User: The target is a bacterial phosphoenolpyruvate--glycerone phosphotransferase: MIGFVVVSHSKELAEAAIHLANEMKKYNFPLINGSGTDGDFLGSNPLIIKEAILKAKTDKGVLIFVDIGSSVLNTQVAIDFLKDEGVDVENIKIADAPLVEGLIAGVAVNDEKADIESVLDELKELKTFSKLTY

The starting antibody Fv, with heavy (HC) and light (LC) chains each numbered sequentially, is: VH: EVQLVQSGAEVKKPGASVKVSCKASGYTFTRYIMHWVRQAPGQGLEWIGGIFPDDGYTFYRRKFQGRVTMTADTSTSTVYMELSSLRSEDTAVYYCARAKPGYALLFAYWGQGTLVTVSS VL: DVQVTQSPSSLSASVGDRVTITCRSSQSLLVLDGMNPLSWYLHKPGKAPQLLIYEASILESGVPDRFSGSGSGTDFTLTISSLQPEDFATYYCQQYLSIPATFGQGTKVEIK

Co-folded model of the target and the binder:
């Protein structure tokens, strides 16, 4: 199974999203909160994200779910830190999906047969699906 | 108010080392990355590297790897950049720059600059 | 490494002129949420650089609205709608997608 990391501007928002996803999770795999900073300010910290990625990493890699804005950039910086440290980053990817919907869909499809690209493809289909039917 | 106050100008000979300081005030020192950027005479801006002051984690541009050392003293809210094996092309104005809140590589606040002259 | 290249290297202009500076990235800066991590700085001799624009188009607090940024992917533009005496300076674009952070070579805006 792929390891999952959640990165949000709010550590508490990420904790809540993980709690919800764990109710849907069928298989045992790392699901790590990479959110927050040391202290009280909002935002994300590339070092906290880097350590979360390392904790989540499996033979199949890591998929990172992000909320908005600079969380994406700080996650990329964390991946750059890992690359500079000699970690193989080929299978460390950011999911292109809304945080909550993507995370719930991701935990549902992350089985023994899943790989990074197959899960990313499933998440792309969710982006085109309308929640509203008139 | 965020303020970054750097140490004074330095004159050095080739092969020596220089250590420039950057004292921060007006914010929680340990929460933000401090960067160093230089400008040689007639040249553009060049990023050197950065440091997380809380745990001392550093990351450097490859061309400076092995010659640059950044440190932080949380008790004085001061970052230091030491550049060794100086060459004449290291003559530049050196700036410390604090990252913008939430952006690791975006430089919102700058020190006044420190001229380092390397001459025979 | 991601490189950014500016054009022109210098230009001459008069107060009141519209000035346009371009920045081209060696690879797309467009990220997942439609954001482009490209910034613009103003730099005068003897002074610290000043952040003007980030995320390609967002004006930094305290920057006059005669400055604007546009573009996406690989091609970006800084525009000064009506040049003022204090705007004669060197302008730099910078990408902050990945390490190393890299600056364009600069565009010097000189008085005509």
């Amino acid at each position: 199974m792929i390891g999952f990391v959640v990165v949000s501007h709010s550590k508490e928002l990420a904790e809540a999203a993980i709690h919800l996803a764990n109710e849907m999770k069928k298989y045992n795999f790392p699901l790590i909160n990479g959110s927050g900073t040391d202290g009280d300010f909002l935002g994300s910290n590339p070092l906290i994200i880097k350590e979360a990625i390392l904790k989540a990493k499996t033979d199949k890699g890591v998929l990172i779910f992000v909320d908005i804005g600079s969380s994406v950039l700080n996650t990329q910086v964390a991946i750059d830190f890992l690359k500079d440290e000699g970690v193989d980053v080929e299978n460390i990817k950011i999911a292109d999906a809304p945080l909550v919907e993507g995370l719930i869909a991701g935990v549902a499809v992350n089985d023994e047969k899943a790989d990074i690209e197959s899960v990313l493809d499933e998440l792309k289909e969710l982006k085109t699906f309308s929640k509203l039917t008139y | 108010e965020v303020q970054l106050v750097q140490s004074g100008a330095e004159v050095k000979k080739p092969g020596a080392s220089v250590k420039v300081s950057c004292k921060a005030s007006g914010y929680t020192f340990t929460r933000y990355i401090m960067h160093w950027v230089r400008q040689a005479p007639g040249q553009g801006l060049e990023w050197i590297g950065g440091i997380f002051p809380d745990d001392g984690y550093t990351f450097y541009r490859r061309k400076f790897q092995g010659r640059v050392t950044m440190t932080a003293d949380t008790s004085t809210s001061t970052v230091y950049m030491e550049l060794s094996s100086l060459r004449s092309e290291d003559t530049a104005v050196y700036y410390c720059a604090r990252a913008k809140p939430g952006y690791a590589l975006l430089f919102a606040y700058w020190g006044q600059g420190t001229l380092v002259t390397v001459s025979s | 490494d991601v490189q950014v290249t500016q054009s022109p290297s210098s230009l001459s202009a008069s107060v009141g002129d519209r000035v346009t500076i371009t920045c081209r990235s060696s690879q797309s800066l467009l990220v997942l949420d439609g954001m482009n991590p490209l910034s613009w700085y103003l730099h005068k001799p003897g002074k610290a650089p000043q952040l003007l624009i980030y995320e390609a188009s967002i004006l930094e607090s305290g920057v006059p609205d005669r400055f604007s940024g546009s573009g996406s992917g690989t091609d970006f533009t800084l525009t000064i709608s009506s040049l003022q005496p204090e705007d004669f300076a060197t302008y730099y674009c910078q990408q902050y997608l990945s390490i190393p952070a890299t600056f364009g070579q600069g565009t010097k805006v000189e008085i005509k």

All structures and binding outcomes here are computed predictions, not measurements. Does LC L32I + LC M35I weaken binding?

Advisor: No, it is predicted to strengthen it. In CDR-L1, LC I32 keeps leucine's contact with target D96 and adds V72, while LC I35 stays against target G69 but leaves L73. Branched hydrophobic side chains may fit this patch better, though neither mutation is tested alone. Both carry forward.

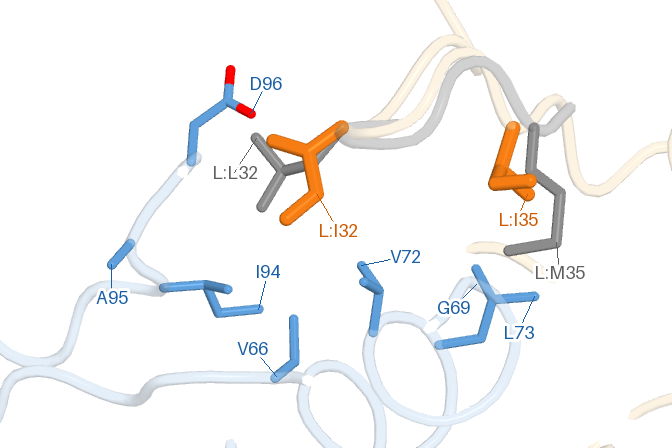
LC L32I + LC M35I near target G69, V72, L73 and D96, with old side chains gray, new ones orange and target residues blue. Dashes in these pictures mark polar contacts in a single prediction; some don't hold up in repeat predictions, and the text doesn't count them.

User: Tell me whether HC D54N + LC V31T + LC I99V binds better or worse than the best design so far.

Advisor: Far worse, by prediction. LC V31 rests against target V72 and L73; the more polar threonine keeps only V72, where LC D33 replaces LC I32. LC V99 retains target D80 but loses F81, and HC N54 just grazes target D38. Lost hydrophobic packing may contribute.

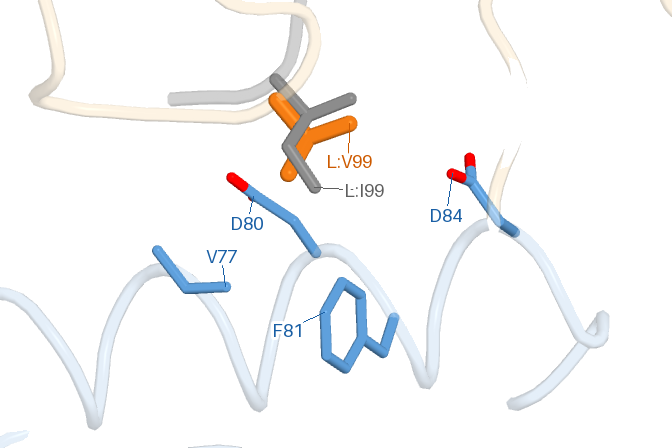
LC I99V beside target V77, D80 and F81.

User: How does HC D54N + HC G102N + LC I99V look for binding?

Advisor: Unremarkable, with predicted binding about unchanged, so it is not kept. HC N102 preserves glycine's backbone hydrogen bond to target N74, adds one to the S44 backbone and touches G43. LC V99 loses target F81, and HC R31 loses its hydrogen bond to the target D38 backbone. Gains and losses may cancel.

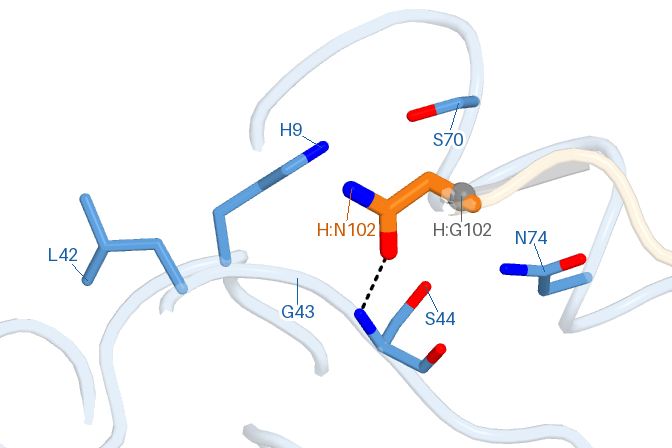
HC G102N beside target G43, S44 and N74.

User: So if I introduce HC Y57K + HC G102Q + LC I99H, does binding go down?

Advisor: Yes, predicted binding drops sharply, and the new contacts cannot be placed reliably. HC Y57 lies against target L47, K50 and F81 and hydrogen-bonds to E85, so lysine plausibly sacrifices aromatic packing and brings like charge toward K50. The other mutations, near target N74 and D80, could also contribute.

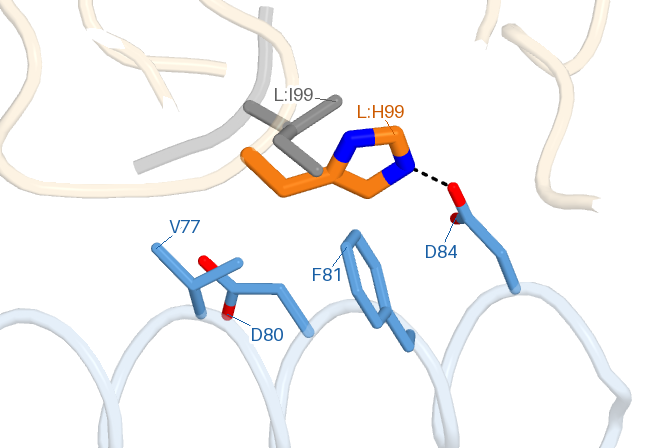
LC I99H beside target D80, F81 and D84.

User: Which better describes HC P53T + HC A104E + LC V31L: a stronger binder than the best design so far, or a weaker one?

Advisor: A much weaker one in the prediction, with no dependable bound arrangement. HC A104 sits against target V77, where burying a larger, charged glutamate could be costly. Leucine at LC 31 might crowd target V72 and L73, while HC P53 has no stable contact to lose.

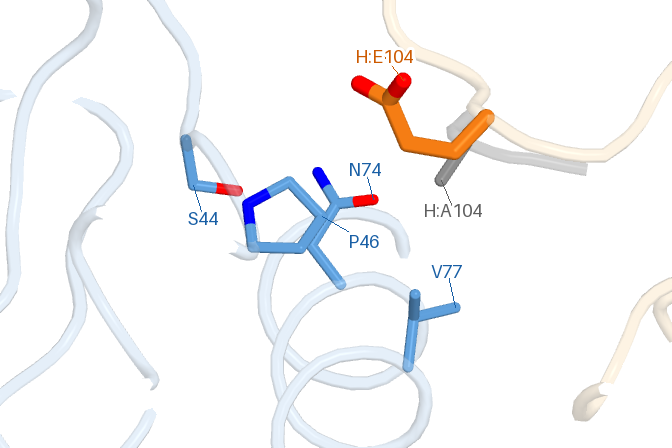
HC A104E beside target P46, N74 and V77.

User: Does HC D54N + LC V31T weaken binding?

Advisor: Yes, greatly, according to the prediction, so this pair is costly even without LC I99V. HC N54 only brushes target D38, whose backbone bond to HC R31 disappears. LC T31 again loses target L73, and LC I32 shifts from target V72 to I94. Threonine's hydroxyl may suit this hydrophobic patch poorly in this background, but its effect is not isolated.

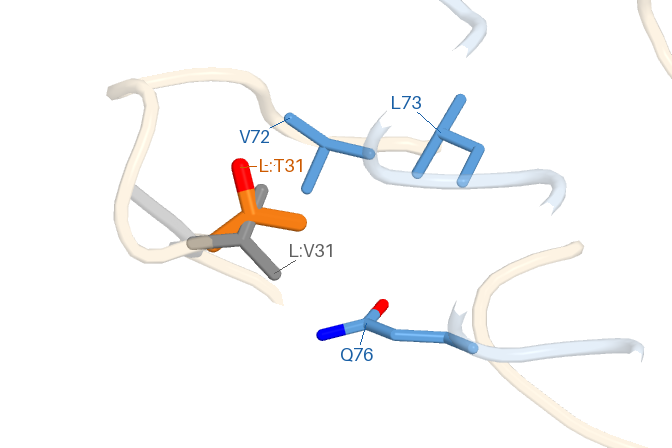
LC V31T beside target V72, L73 and Q76.

User: Tell me whether HC Y57M + HC G102N + LC P37W leaves binding better or worse.

Advisor: Far worse, as modelled, and the antibody's placement becomes uncertain. Methionine cannot reproduce HC Y57's ring or its hydrogen bond to target E85, and tryptophan may be too bulky where LC P37 meets target L73. Both explanations are inferences from the old contacts.

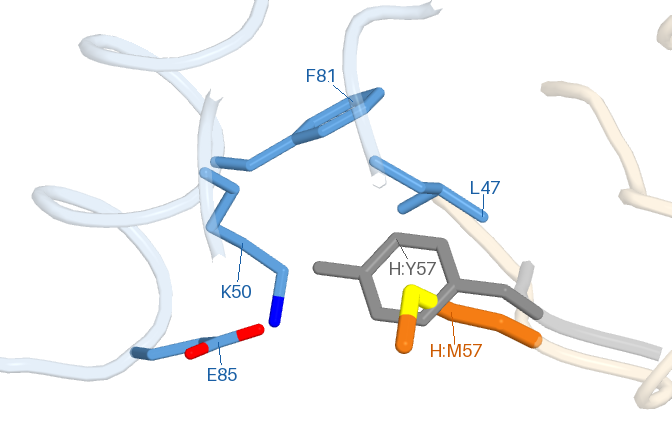
HC Y57M, laid onto the earlier design's pose, near target L47, K50, F81 and E85.

User: How does HC P101E + LC S98R + LC I99V look for binding?

Advisor: Promising: predicted binding improves, and all three carry forward. Where LC S98 hardly reaches target D80, arginine forms a salt bridge with it and packs against Q76, despite positive K83 nearby. LC V99 loses target F81, HC E101 loosens proline's contact with target F41, and HC R31 loses its bond to target D38. The salt bridge is a plausible gain, though not tested separately.

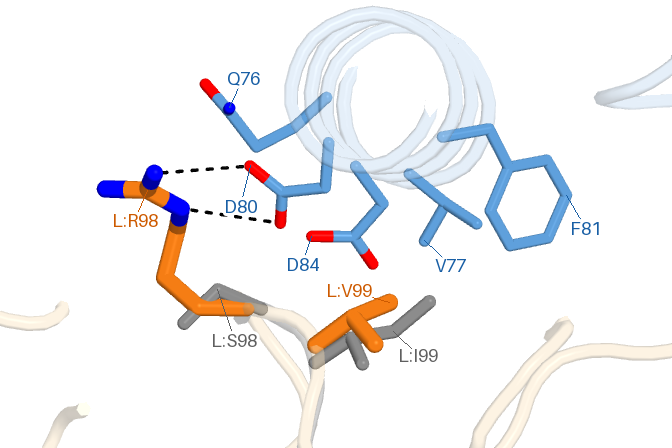
LC S98R + LC I99V beside target Q76, D80 and F81.

User: So if I introduce HC T28V + LC I32Y + LC R98Y, does binding go down?

Advisor: Yes, it is expected to drop. LC Y98 keeps target Q76 but forfeits the D80 salt bridge. That may outweigh gains at LC Y32, which trades target D96 for V66 and hydrogen-bonds to the V66 and D67 backbones. HC Y103 also leaves target S70, while HC 28 makes no lasting contact either way.

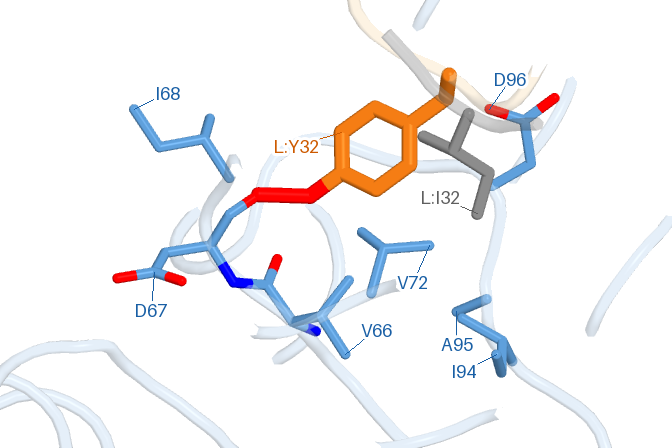
LC I32Y beside target V66, D67, V72 and D96.

User: Is the HC G102W + LC Y96K + LC R98Y variant a stronger binder than the best design so far, or a weaker one?

Advisor: A far weaker one, as computed, with no trustworthy pose. Tryptophan may not fit where HC G102's backbone bonds to target S70 and N74. The other mutations remove LC Y96's ring from target L73 and LC R98's charge from target D80, so any could contribute.

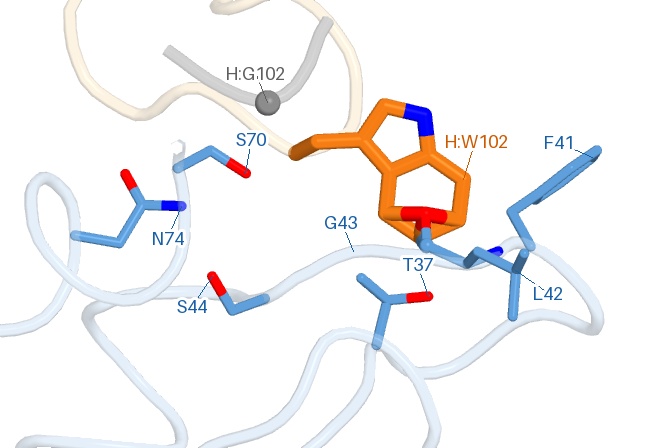
HC G102W beside target G43, S44, S70 and N74.

User: Does HC D54N + HC D55V + HC A99V weaken binding?

Advisor: No, modelled binding strengthens, and this becomes the best design so far. Here HC D54 sits near target D38, acid facing acid, and neutral asparagine substitutes a hydrogen bond. That may help, though earlier variants with HC N54 show neither the bond nor a gain. HC 55 still only skims target L47 and HC 99 has no stable contact, so contacts leave their roles unexplained.

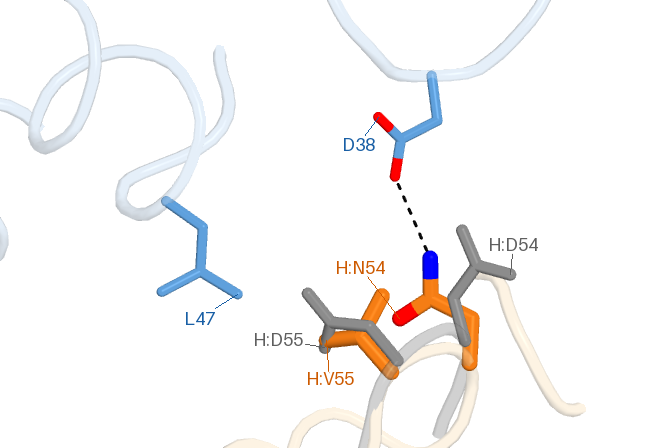
HC D54N + HC D55V beside target D38 and L47.

User: Tell me whether HC G102N + LC V31T binds better or worse than the best design so far.

Advisor: Neither; predicted binding is about equal, and the variant is not kept. LC T31 again loses target L73, and LC I32 loses target V72. HC N102 keeps the backbone bond to target N74 and adds one to S70, while LC D33 gains target I68. These may compensate, or this background may tolerate threonine better.

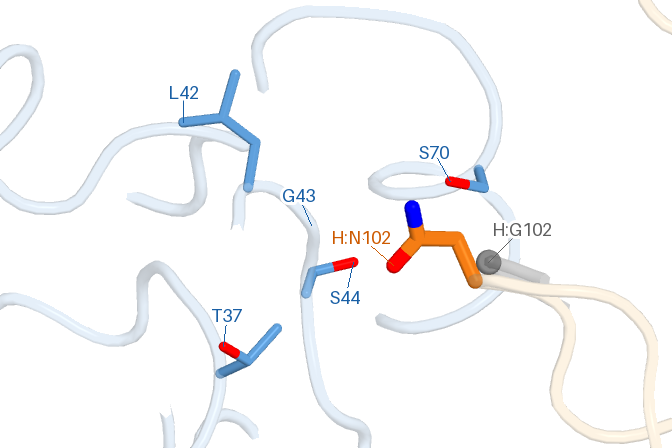
HC G102N beside target G43, S44 and S70.

User: How does HC F59W + LC V99I look for binding?

Advisor: Poor; computed binding deteriorates. HC W59 touches target F81 as phenylalanine does, and LC I99 regains target F81 while keeping D80. The contacts do not explain the decline, although enlarging both side chains around the same ring could crowd it.

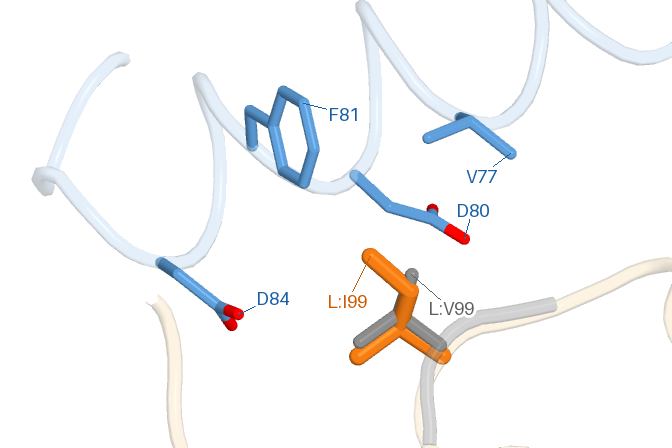
LC V99I beside target V77, D80 and F81.

User: So if I introduce HC F52Y + LC V31F, does binding go down?

Advisor: Yes, it falls steeply in the prediction. HC F52 nestles among target P46, L47 and F81, whereas tyrosine meets N45 and I48 instead. LC F31 keeps target V72 and L73 and adds Q76. The added hydroxyl, the larger LC side chain or both may push the antibody out of register.

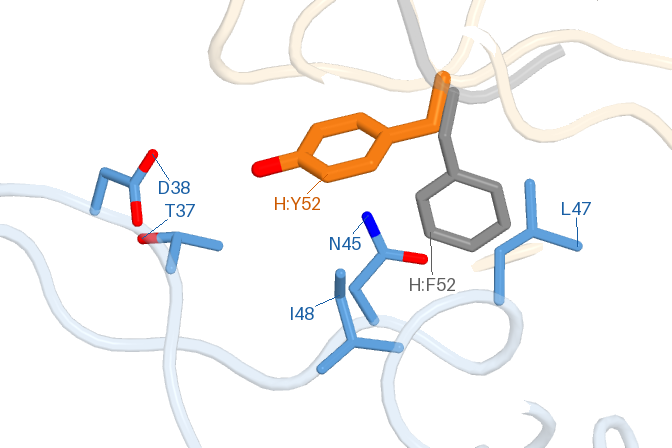
HC F52Y, with the old binder laid onto the new pose, near target N45, L47 and I48.

User: Which design is best overall, and what does this target want from a binder?

Advisor: The best carries HC D54N + HC D55V + HC A99V + HC P101E + LC L32I + LC M35I + LC S98R + LC I99V and is predicted to bind far better than the start: VH: EVQLVQSGAEVKKPGASVKVSCKASGYTFTRYIMHWVRQAPGQGLEWIGGIFPNVGYTFYRRKFQGRVTMTADTSTSTVYMELSSLRSEDTAVYYCARVKEGYALLFAYWGQGTLVTVSS VL: DVQVTQSPSSLSASVGDRVTITCRSSQSLLVIDGINPLSWYLHKPGKAPQLLIYEASILESGVPDRFSGSGSGTDFTLTISSLQPEDFATYYCQQYLRVPATFGQGTKVEIK

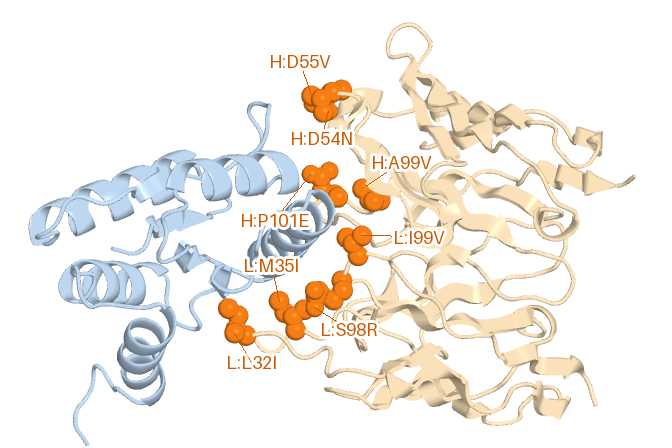
The final complex, with the target pale blue, the binder pale orange and side chains that differ from the start as orange spheres.

The predictions favor aromatic HC F52, HC Y57 and HC F59 around target F81, with the tyrosine hydrogen-bonding to target E85. They favor hydrophobic cover along the target helix: LC I35 on G69, LC V31 and LC I32 on V72, LC V31, LC P37, LC Y96 and HC Y103 on L73, and HC A104 and HC L105 on V77. HC 102, as glycine or asparagine, supplies a backbone bond to target N74. Among the target's acids, D80 appears to suit positive LC R98 beside compact LC V99, and D38 neutral HC N54.

They argue against removing those aromatic rings or the arginine, adding bulk around target F81, forcing tryptophan into HC 102 or LC 37, or placing charge at HC 104, and a polar LC 31 is risky. Because every variant combines mutations, these preferences remain inferences.